Substitutions in an antibody Fv directed at a RelE/ParE family toxin

The target was a type II toxin-antitoxin system RelE/ParE family toxin from Nocardiopsis, possibly a single domain of it.

Target sequence: MYKVDFDDVAKEQLRELPEHLRPPLAALMDLLELQPWSGAPYNRARPDANIRVHSLGEESQCSVIYLIVDHLELVEILRIIWVD

Starting Fv, with each chain numbered sequentially: VH: EVQLQESGPSLVKPSQTLSLTCSVTGDSVTSNAWSWIRKFPGNKLEYMGYIDRRGSTYYHPSLKSRISITRDTSKNQYYLQLNSVTTEDTATYYCASALADVWGAGTTVTVSS VL: DIVLTQSPATLSVTPGDSVSLSCRASQSIDKHLHWYQQKSHESPRLLIKYTDFLESGIPSRFSGSGSGTDFTLSINSVETEDFGMYFCQQSDDRPYTFGGGTKLEIK

The two are predicted to dock like this:
């Protein structure tokens, strides 16, 4: 459905991602292929904007910021940010 | 690493068809969407159109009657054809990813009699 | 088509100066504004996408801001390698369009 790719910055962040967050991230990538609009808006003042966020981890300690390009059926993960 | 390289003639006569090739390395031509962008003398850039992963195309409305973007999966290439060129089509032509985050080196095409 | 107006057309500065380049859109484009650098004899290079997401390998002295119609590229302490052309580009609506460019040159 949608192709999920990583921005080069996000790829660097992925290399350092703690192991316990890797399975939730993989599950998120599967979700985004089918339901890219399931995330919260990155800017709450723009609820329909195509930059979205999902939280990972039991305490939402990891944020995945991503972009939707509908006409190309593309999701680009821009940033993966977490707190240890 | 994705790399793009344009090839084709540097001189084309008016009324002829301009044909350019973009060779893609480091990615499959079907794994991304790909574009052609040109820069006129005087630093004006124009996004000409793209071909998406399914092979569907979008073209700039001003070019729609004479532009064609196609691809060849076996050669890992995509192409520009621009029919009925005039001197106003003189420009540097770039292949680029559809979101324009990766660009080829560019090839200068002069349309002259 | 969405028109992007860049100002100034030319900006003459000394290395070490901090500068701001303006891009104004003819209608709201939300955050769908991207900045490119093009040096002499090179292809364009994406610096910043979606207003303020800095591309990998771009120095942190570059930053972007704005929303809607008014956007700014900021360069803190210009270095000699920064001279060249700067273009904004919108991807909010097709056809995608570029601004006319700002030439950053040595004073």
């Amino acid at each position: 459905m949608y192709k999920v790719d990583f921005d080069d910055v996000a790829k660097e962040q992925l290399r350092e991602l703690p192991e316990h967050l890797r399975p939730p991230l993989a599950a998120l990538m599967d979700l985004l292929e089918l339901q890219p609009w399931s995330g919260a808006p990155y800017n709450r003042a723009r609820p329909d904007a195509n930059i979205r966020v999902h939280s990972l981890g039991e305490e939402s300690q990891c944020s995945v910021i991503y972009l939707i390009v509908d006409h190309l059926e593309l999701v680009e993960i821009l940033r993966i940010i977490w707190v240890d | 690493e994705v790399q793009l390289q344009e090839s084709g003639p540097s001189l084309v006569k008016p009324s002829q068809t301009l044909s350019l090739t973009c060779s893609v390395t480091g990615d499959s031509v079907t794994s991304n969407a790909w574009s052609w962008i040109r820069k006129f003398p005087g630093n004006k850039l124009e996004y000409m159109g793209y071909i998406d992963r399914r092979g569907s195309t979008y073209y700039h409305p001003s070019l729609k009657s004479r532009i064609s973007i196609t691809r060849d999966t076996s050669k890992n290439q995509y192409y520009l054809q621009l029919n009925s060129v005039t001197t106003e089509d003189t420009a540097t032509y770039y292949c680029a990813s559809a979101l324009a985050d990766v660009w080829g080196a560019g090839t200068t095409v002069t349309v002259s009699s | 088509d969405i028109v992007l107006t860049q100002s100034p057309a030319t900006l003459s500065v000394t290395p070490g100066d901090s500068v701001s380049l303006s891009c104004r859109a003819s209608q709201s484009i939300d955050k769908h504004l991207h900045w490119y650098q093009q040096k002499s004899h090179e292809s364009p290079r994406l610096l910043i996408k979606y207003t303020d997401f800095l591309e990998s390998g771009i120095p942190s002295r570059f930053s972007g801001s704005g929303s809607g119609t008014d956007f700014t590229l900021s360069i803190n302490s210009v270095e000699t390698e920064d001279f060249g052309m700067y273009f904004c580009q919108q991807s909010d609506d097709r056809p995608y369009t570029f601004g006319g460019g700002t030439k950053l040159e040595i004073k």

All structures and binding outcomes described here were predicted by computation, and none was measured.

Mutant 1. Heavy Asp101→Thr made no appreciable difference to predicted complex formation. In the starting design, this CDR-H3 aspartate lay close to the like charge of target Glu76. Threonine removed that pairing but formed no lasting contact of its own. The apparent repulsion therefore seemed to cost little, and the starting design remained the incumbent.

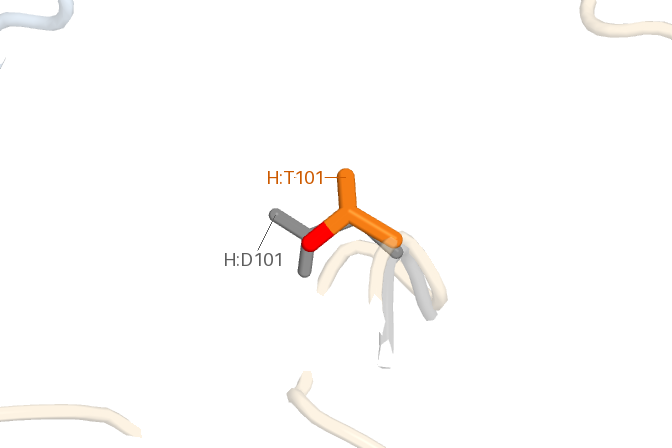
Heavy Asp101→Thr, with the old side chain in gray and the new one in orange; target residues, blue in these close-ups, are too distant to be drawn here. Dashes in these pictures mark polar contacts in a single prediction; some don't hold up in repeat predictions, and the text doesn't count them.

Mutant 2. Light Leu54→Asp was expected to come out level with the incumbent if tested. This CDR-L2 residue hydrogen-bonded to target Arg79 through its backbone, and aspartate did the same, without adding a salt bridge. A main-chain contact can survive a large change in side-chain chemistry, which probably explained the tolerance. Leucine was retained.

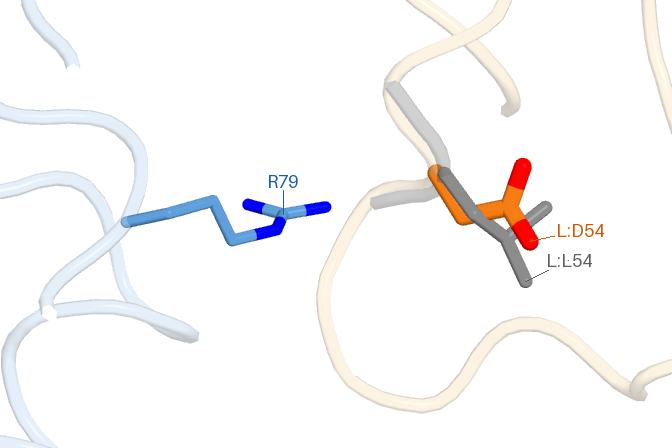
Light Leu54→Asp, shown with target Arg79.

Mutant 3. The light Glu55→Ala variant was predicted to gain affinity for the target. The CDR-L2 glutamate had sat near target Asp7, bringing negative charges together, whereas alanine was neutral and only grazed target Val9. Elsewhere, heavy Leu99 lost its contact with target Val69. Since alanine added so little surface, relief of repulsion was the likeliest source of the gain, although removing a similar pairing in mutant 1 had brought none. This mutant became the incumbent.

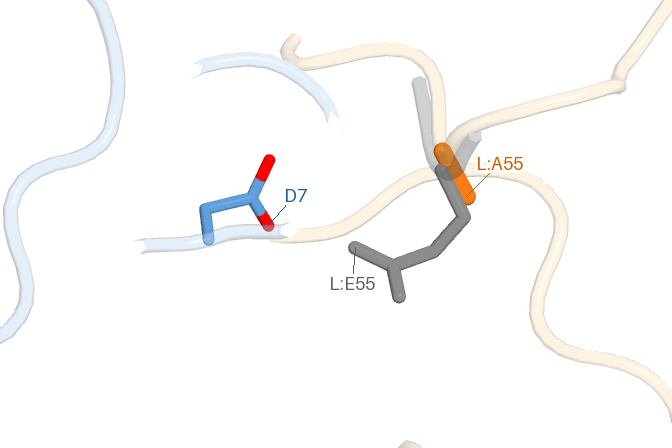
Light Glu55→Ala, shown with target Asp7.

Mutant 4. For light Pro95→Ser, the computed consequence for complex formation was a gain. Neither residue at this CDR-L3 position made a persistent contact with the target, and the only change noted elsewhere was that light Lys49, in the framework, stopped resting against target Asp7. The contacts did not explain the result, though release of the proline's backbone constraint may have let the loop settle differently. Ser95 joined Ala55 in the incumbent's light chain.

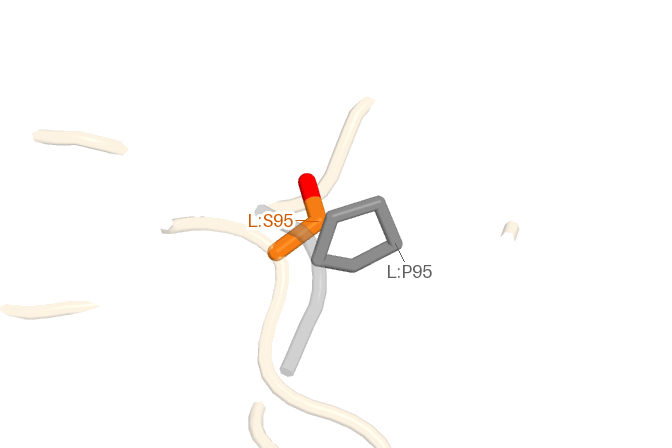
Light Pro95→Ser, with no target residue near enough to be drawn.

Mutant 5. Heavy Arg53→Trp was predicted to fall behind the incumbent. The CDR-H2 arginine lay against target Lys3 and hydrogen-bonded to the backbone of target Leu72 and Glu73. Tryptophan preserved the contact with Lys3 but lost the hydrogen bonding, while the neighboring heavy Arg54 gained packing against target Glu73. A long, flexible hydrogen-bond donor is well suited to reaching backbone carbonyls, and a rigid aromatic ring appeared unable to replace it. The substitution was not kept.

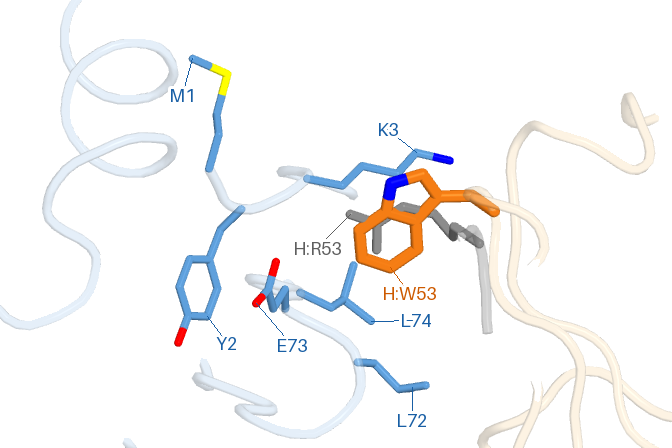
Heavy Arg53→Trp, shown with target Met1, Tyr2, Lys3, Leu72, Glu73 and Leu74.

Mutant 6. The heavy Arg53→Pro variant was expected to lose affinity, and by a wide margin. Proline gave up the hydrogen bonds to the backbone of target Leu72 and Glu73 and, unlike tryptophan, the contact with target Lys3 as well. Light Lys49 regained its packing against target Asp7. Together, the two variants suggested that both the polar tip and the length of arginine mattered, although proline may also have distorted the loop. Arginine stayed in place.

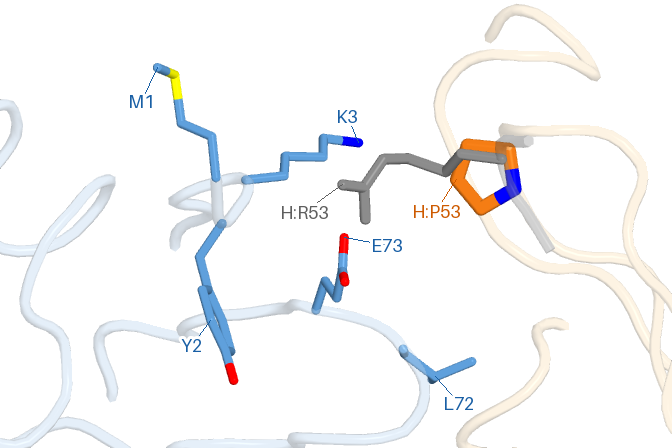
Heavy Arg53→Pro, shown with target Met1, Tyr2, Lys3, Leu72 and Glu73.

Mutant 7. Heavy Ser31→Asp left modelled complex formation essentially unchanged. Serine in CDR-H1 formed a hydrogen bond to target Lys3 through its main chain, and aspartate preserved it. The added negative charge might have paired with the lysine, but no salt bridge appeared. As at light position 54, the contact seemed to depend little on the side chain, and the incumbent stood.

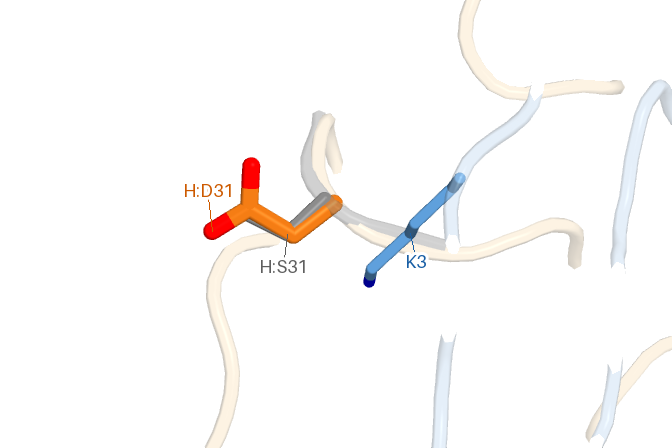
Heavy Ser31→Asp, shown with target Lys3.

Mutant 8. In a test, heavy Ala98→Gly would be expected to trail the incumbent. The CDR-H3 alanine made only marginal contact with target Leu72, and glycine made none that persisted, while the adjacent heavy Leu99 picked up target Leu74. The lost contact was slight, so the greater backbone freedom of glycine may also have contributed by loosening this short loop. Alanine was retained.

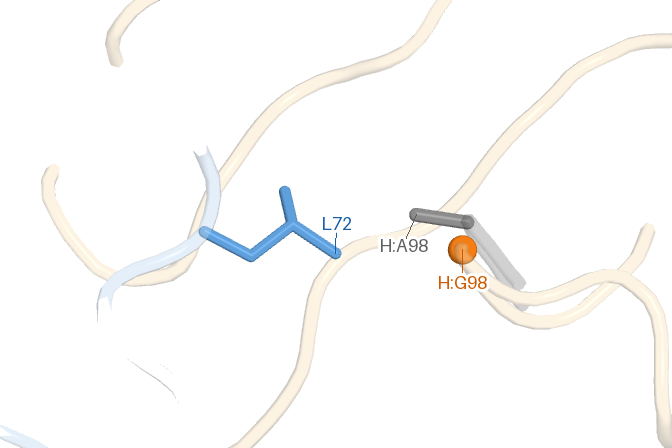
Heavy Ala98→Gly, shown with target Leu72.

Mutant 9. The light Phe53→His variant was predicted to suffer a large loss of affinity. The CDR-L2 phenylalanine nestled among target Tyr42, Ile65, Leu78 and Arg79, a largely hydrophobic patch. Histidine kept Leu78 and reached target Ile51 but lost the rest. Light Ser56 also lost its hydrogen bond to target Glu12, while light Asp30 gained packing against target Arg46. The smaller, more polar ring probably covered the patch poorly and was more costly to bury. The substitution was discarded.

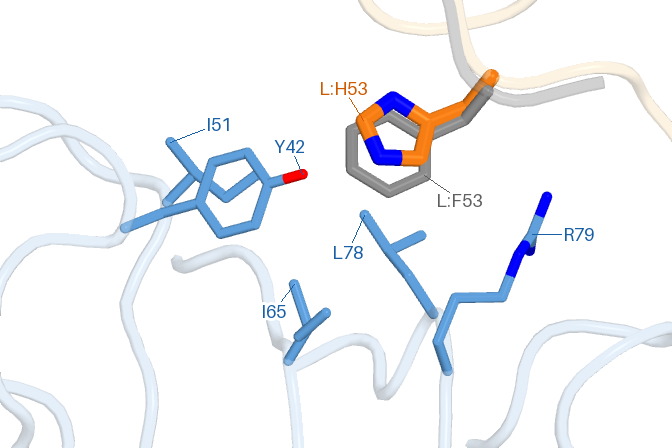
Light Phe53→His, shown with target Tyr42, Ile51, Ile65, Leu78 and Arg79.

Mutant 10. Heavy Asp101→Asn had no clear consequence for computed complex formation. Asparagine kept roughly the shape of aspartate without its charge and only brushed target Glu76. The result agreed with the threonine variant, in that neutralizing this position brought no predicted benefit. One possible reason was that light Lys49, which formed a salt bridge with target Glu76, already offset the local negative charge. The incumbent was unchanged.

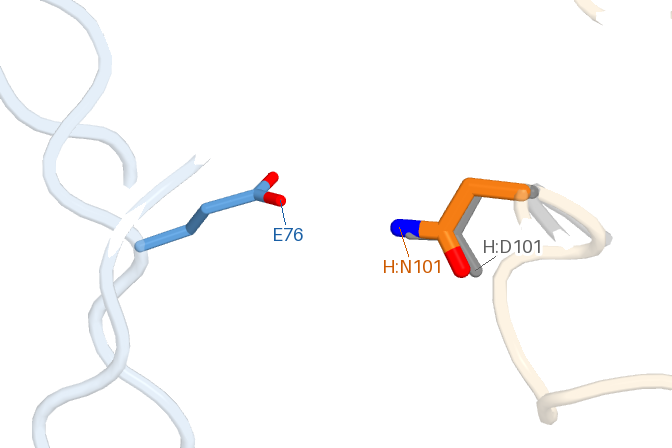
Heavy Asp101→Asn, shown with target Glu76.

Mutant 11. Light Lys31→Phe was expected to come out ahead of the incumbent. The CDR-L1 lysine had no stable contact with the target, whereas phenylalanine lay against target Arg46, Ile51 and Leu67. Light Phe53 extended its contacts to target Ile51 too, and light His32 lost its packing against target Asn50 but kept the hydrogen bond. The gain plausibly came from covering nonpolar surface next to the patch that Phe53 already occupied, perhaps helped by removing a positive charge near target Arg46. The substitution was carried forward into a new incumbent.

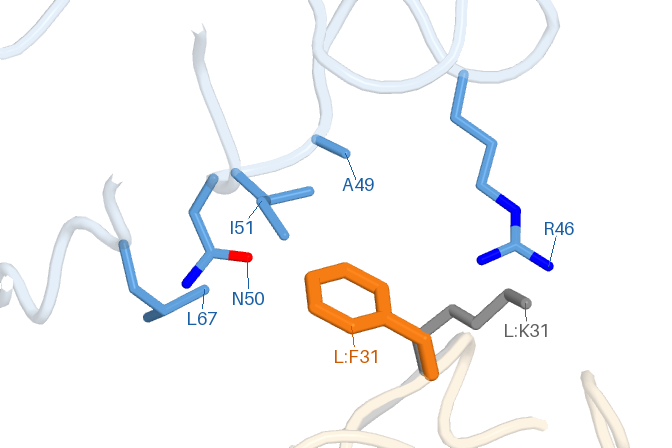
Light Lys31→Phe, shown with target Arg46, Ala49, Asn50, Ile51 and Leu67.

Mutant 12. The heavy Arg54→Lys variant was predicted to keep about the affinity of the incumbent. Either residue at this CDR-H2 position formed a salt bridge with target Glu73. A positive charge on a long side chain thus appeared sufficient, with no special need for the guanidinium group. Arginine was retained.

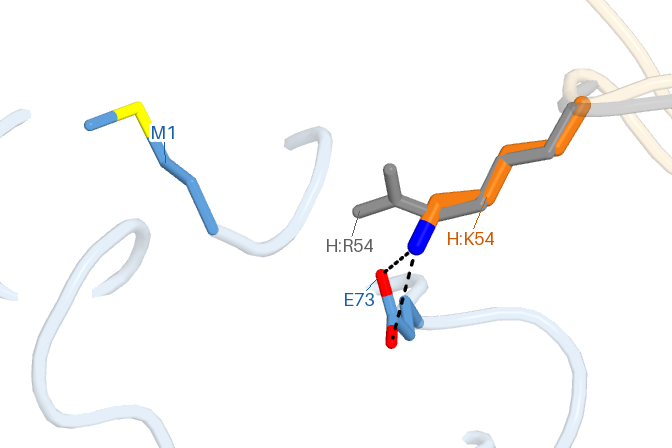
Heavy Arg54→Lys, shown with target Met1 and Glu73.

Mutant 13. For light Arg94→His, the modelled effect on complex formation was a loss. Arginine in CDR-L3 rested against target His71, and histidine did so too. Light Tyr96 even recovered a hydrogen bond to target His71 that had been present in the starting design and had since lapsed. These contacts did not account for the decline, though the reach or charge of arginine may have mattered. The substitution was not adopted.

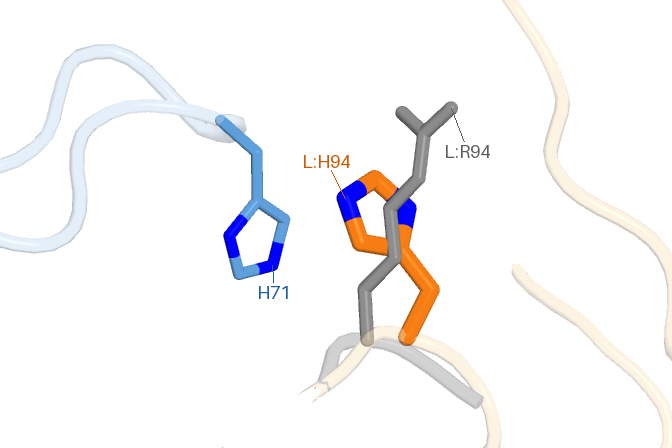
Light Arg94→His, shown with target His71.

Mutant 14. Heavy Leu99→Met was predicted to finish level with the incumbent. The CDR-H3 leucine contacted target Leu72, and methionine contacted target Leu74 instead. One hydrophobic contact had apparently been exchanged for another of similar value, suggesting that this part of the target accepted some variation in nonpolar shape. Leucine stayed.

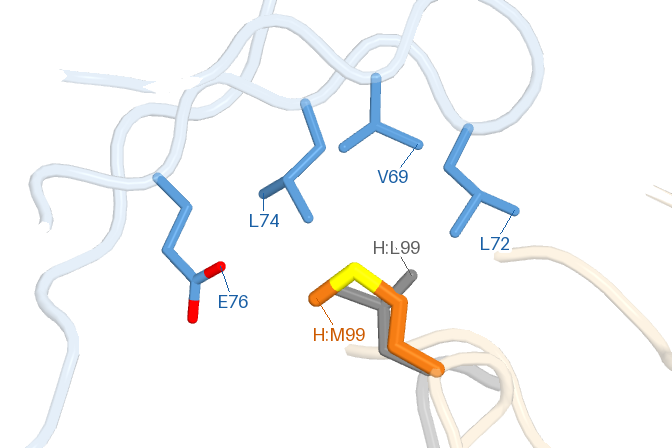
Heavy Leu99→Met, shown with target Val69, Leu72, Leu74 and Glu76.

Mutant 15. The light Ser56→Asn variant was expected to bind about as well as the incumbent. Serine in CDR-L2 touched target Asp8 and hydrogen-bonded to target Glu12, both in a helix. Asparagine kept Asp8 and added target Val9 but lost the hydrogen bond. Either the changes offset each other or neither counted for much, and serine was retained.

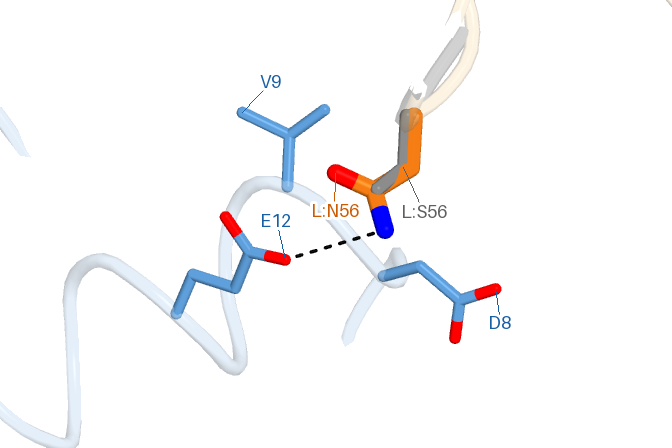
Light Ser56→Asn, shown with target Asp8, Val9 and Glu12.

The best design overall was mutant 11, which carried light Lys31→Phe, Glu55→Ala and Pro95→Ser with an unaltered heavy chain. Its interface was modelled with confidence, and its predicted binding was far better than that of the starting design.

Final Fv: VH: EVQLQESGPSLVKPSQTLSLTCSVTGDSVTSNAWSWIRKFPGNKLEYMGYIDRRGSTYYHPSLKSRISITRDTSKNQYYLQLNSVTTEDTATYYCASALADVWGAGTTVTVSS VL: DIVLTQSPATLSVTPGDSVSLSCRASQSIDFHLHWYQQKSHESPRLLIKYTDFLASGIPSRFSGSGSGTDFTLSINSVETEDFGMYFCQQSDDRSYTFGGGTKLEIK

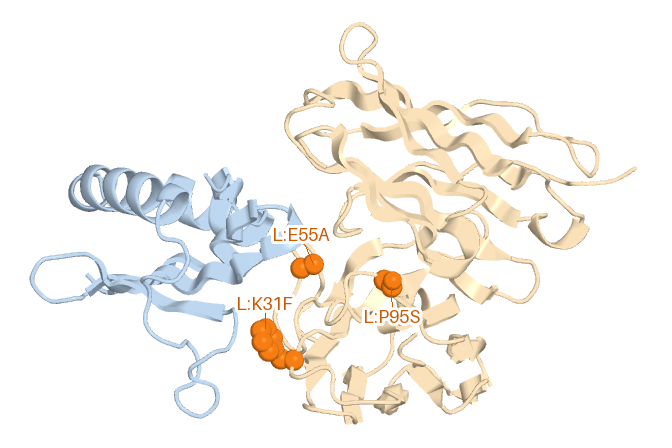
The whole final complex, with the target in pale blue, the binder in pale orange and the side chains that differ from the start as orange spheres.

Taken together, the predictions favored nonpolar aromatic rings at light positions 31 and 53, covering target Ile51, Ile65, Leu67 and Leu78 along with the bordering Tyr42, Arg46 and Arg79. They also favored arginine at heavy 53, where it reached the backbone of target Leu72 and Glu73, and arginine over histidine at light 94, beside target His71. Alanine was preferred to glycine at heavy 98, and serine to proline at light 95, for reasons the contacts left uncertain. Either arginine or lysine served at heavy 54, opposite target Glu73, and either leucine or methionine at heavy 99, near target Leu72 and Leu74.

Further contacts persisted but were never varied. Heavy Ala33 and Tyr50 lay against target Leu72, light Tyr50 met target Leu67, and light His32 hydrogen-bonded to target Asn50. Light Asp30 formed a salt bridge with target Arg46, as did light Lys49 with target Asp7 and Glu76. Heavy 31 and 101 and light 54 and 56 tolerated the substitutions tried without benefiting from them.

The features the predictions disfavored were a more polar ring at light 53, loss of the long hydrogen-bond donor at heavy 53, and an acidic side chain at light 55, where a small neutral residue was modelled as the better neighbor for target Asp7.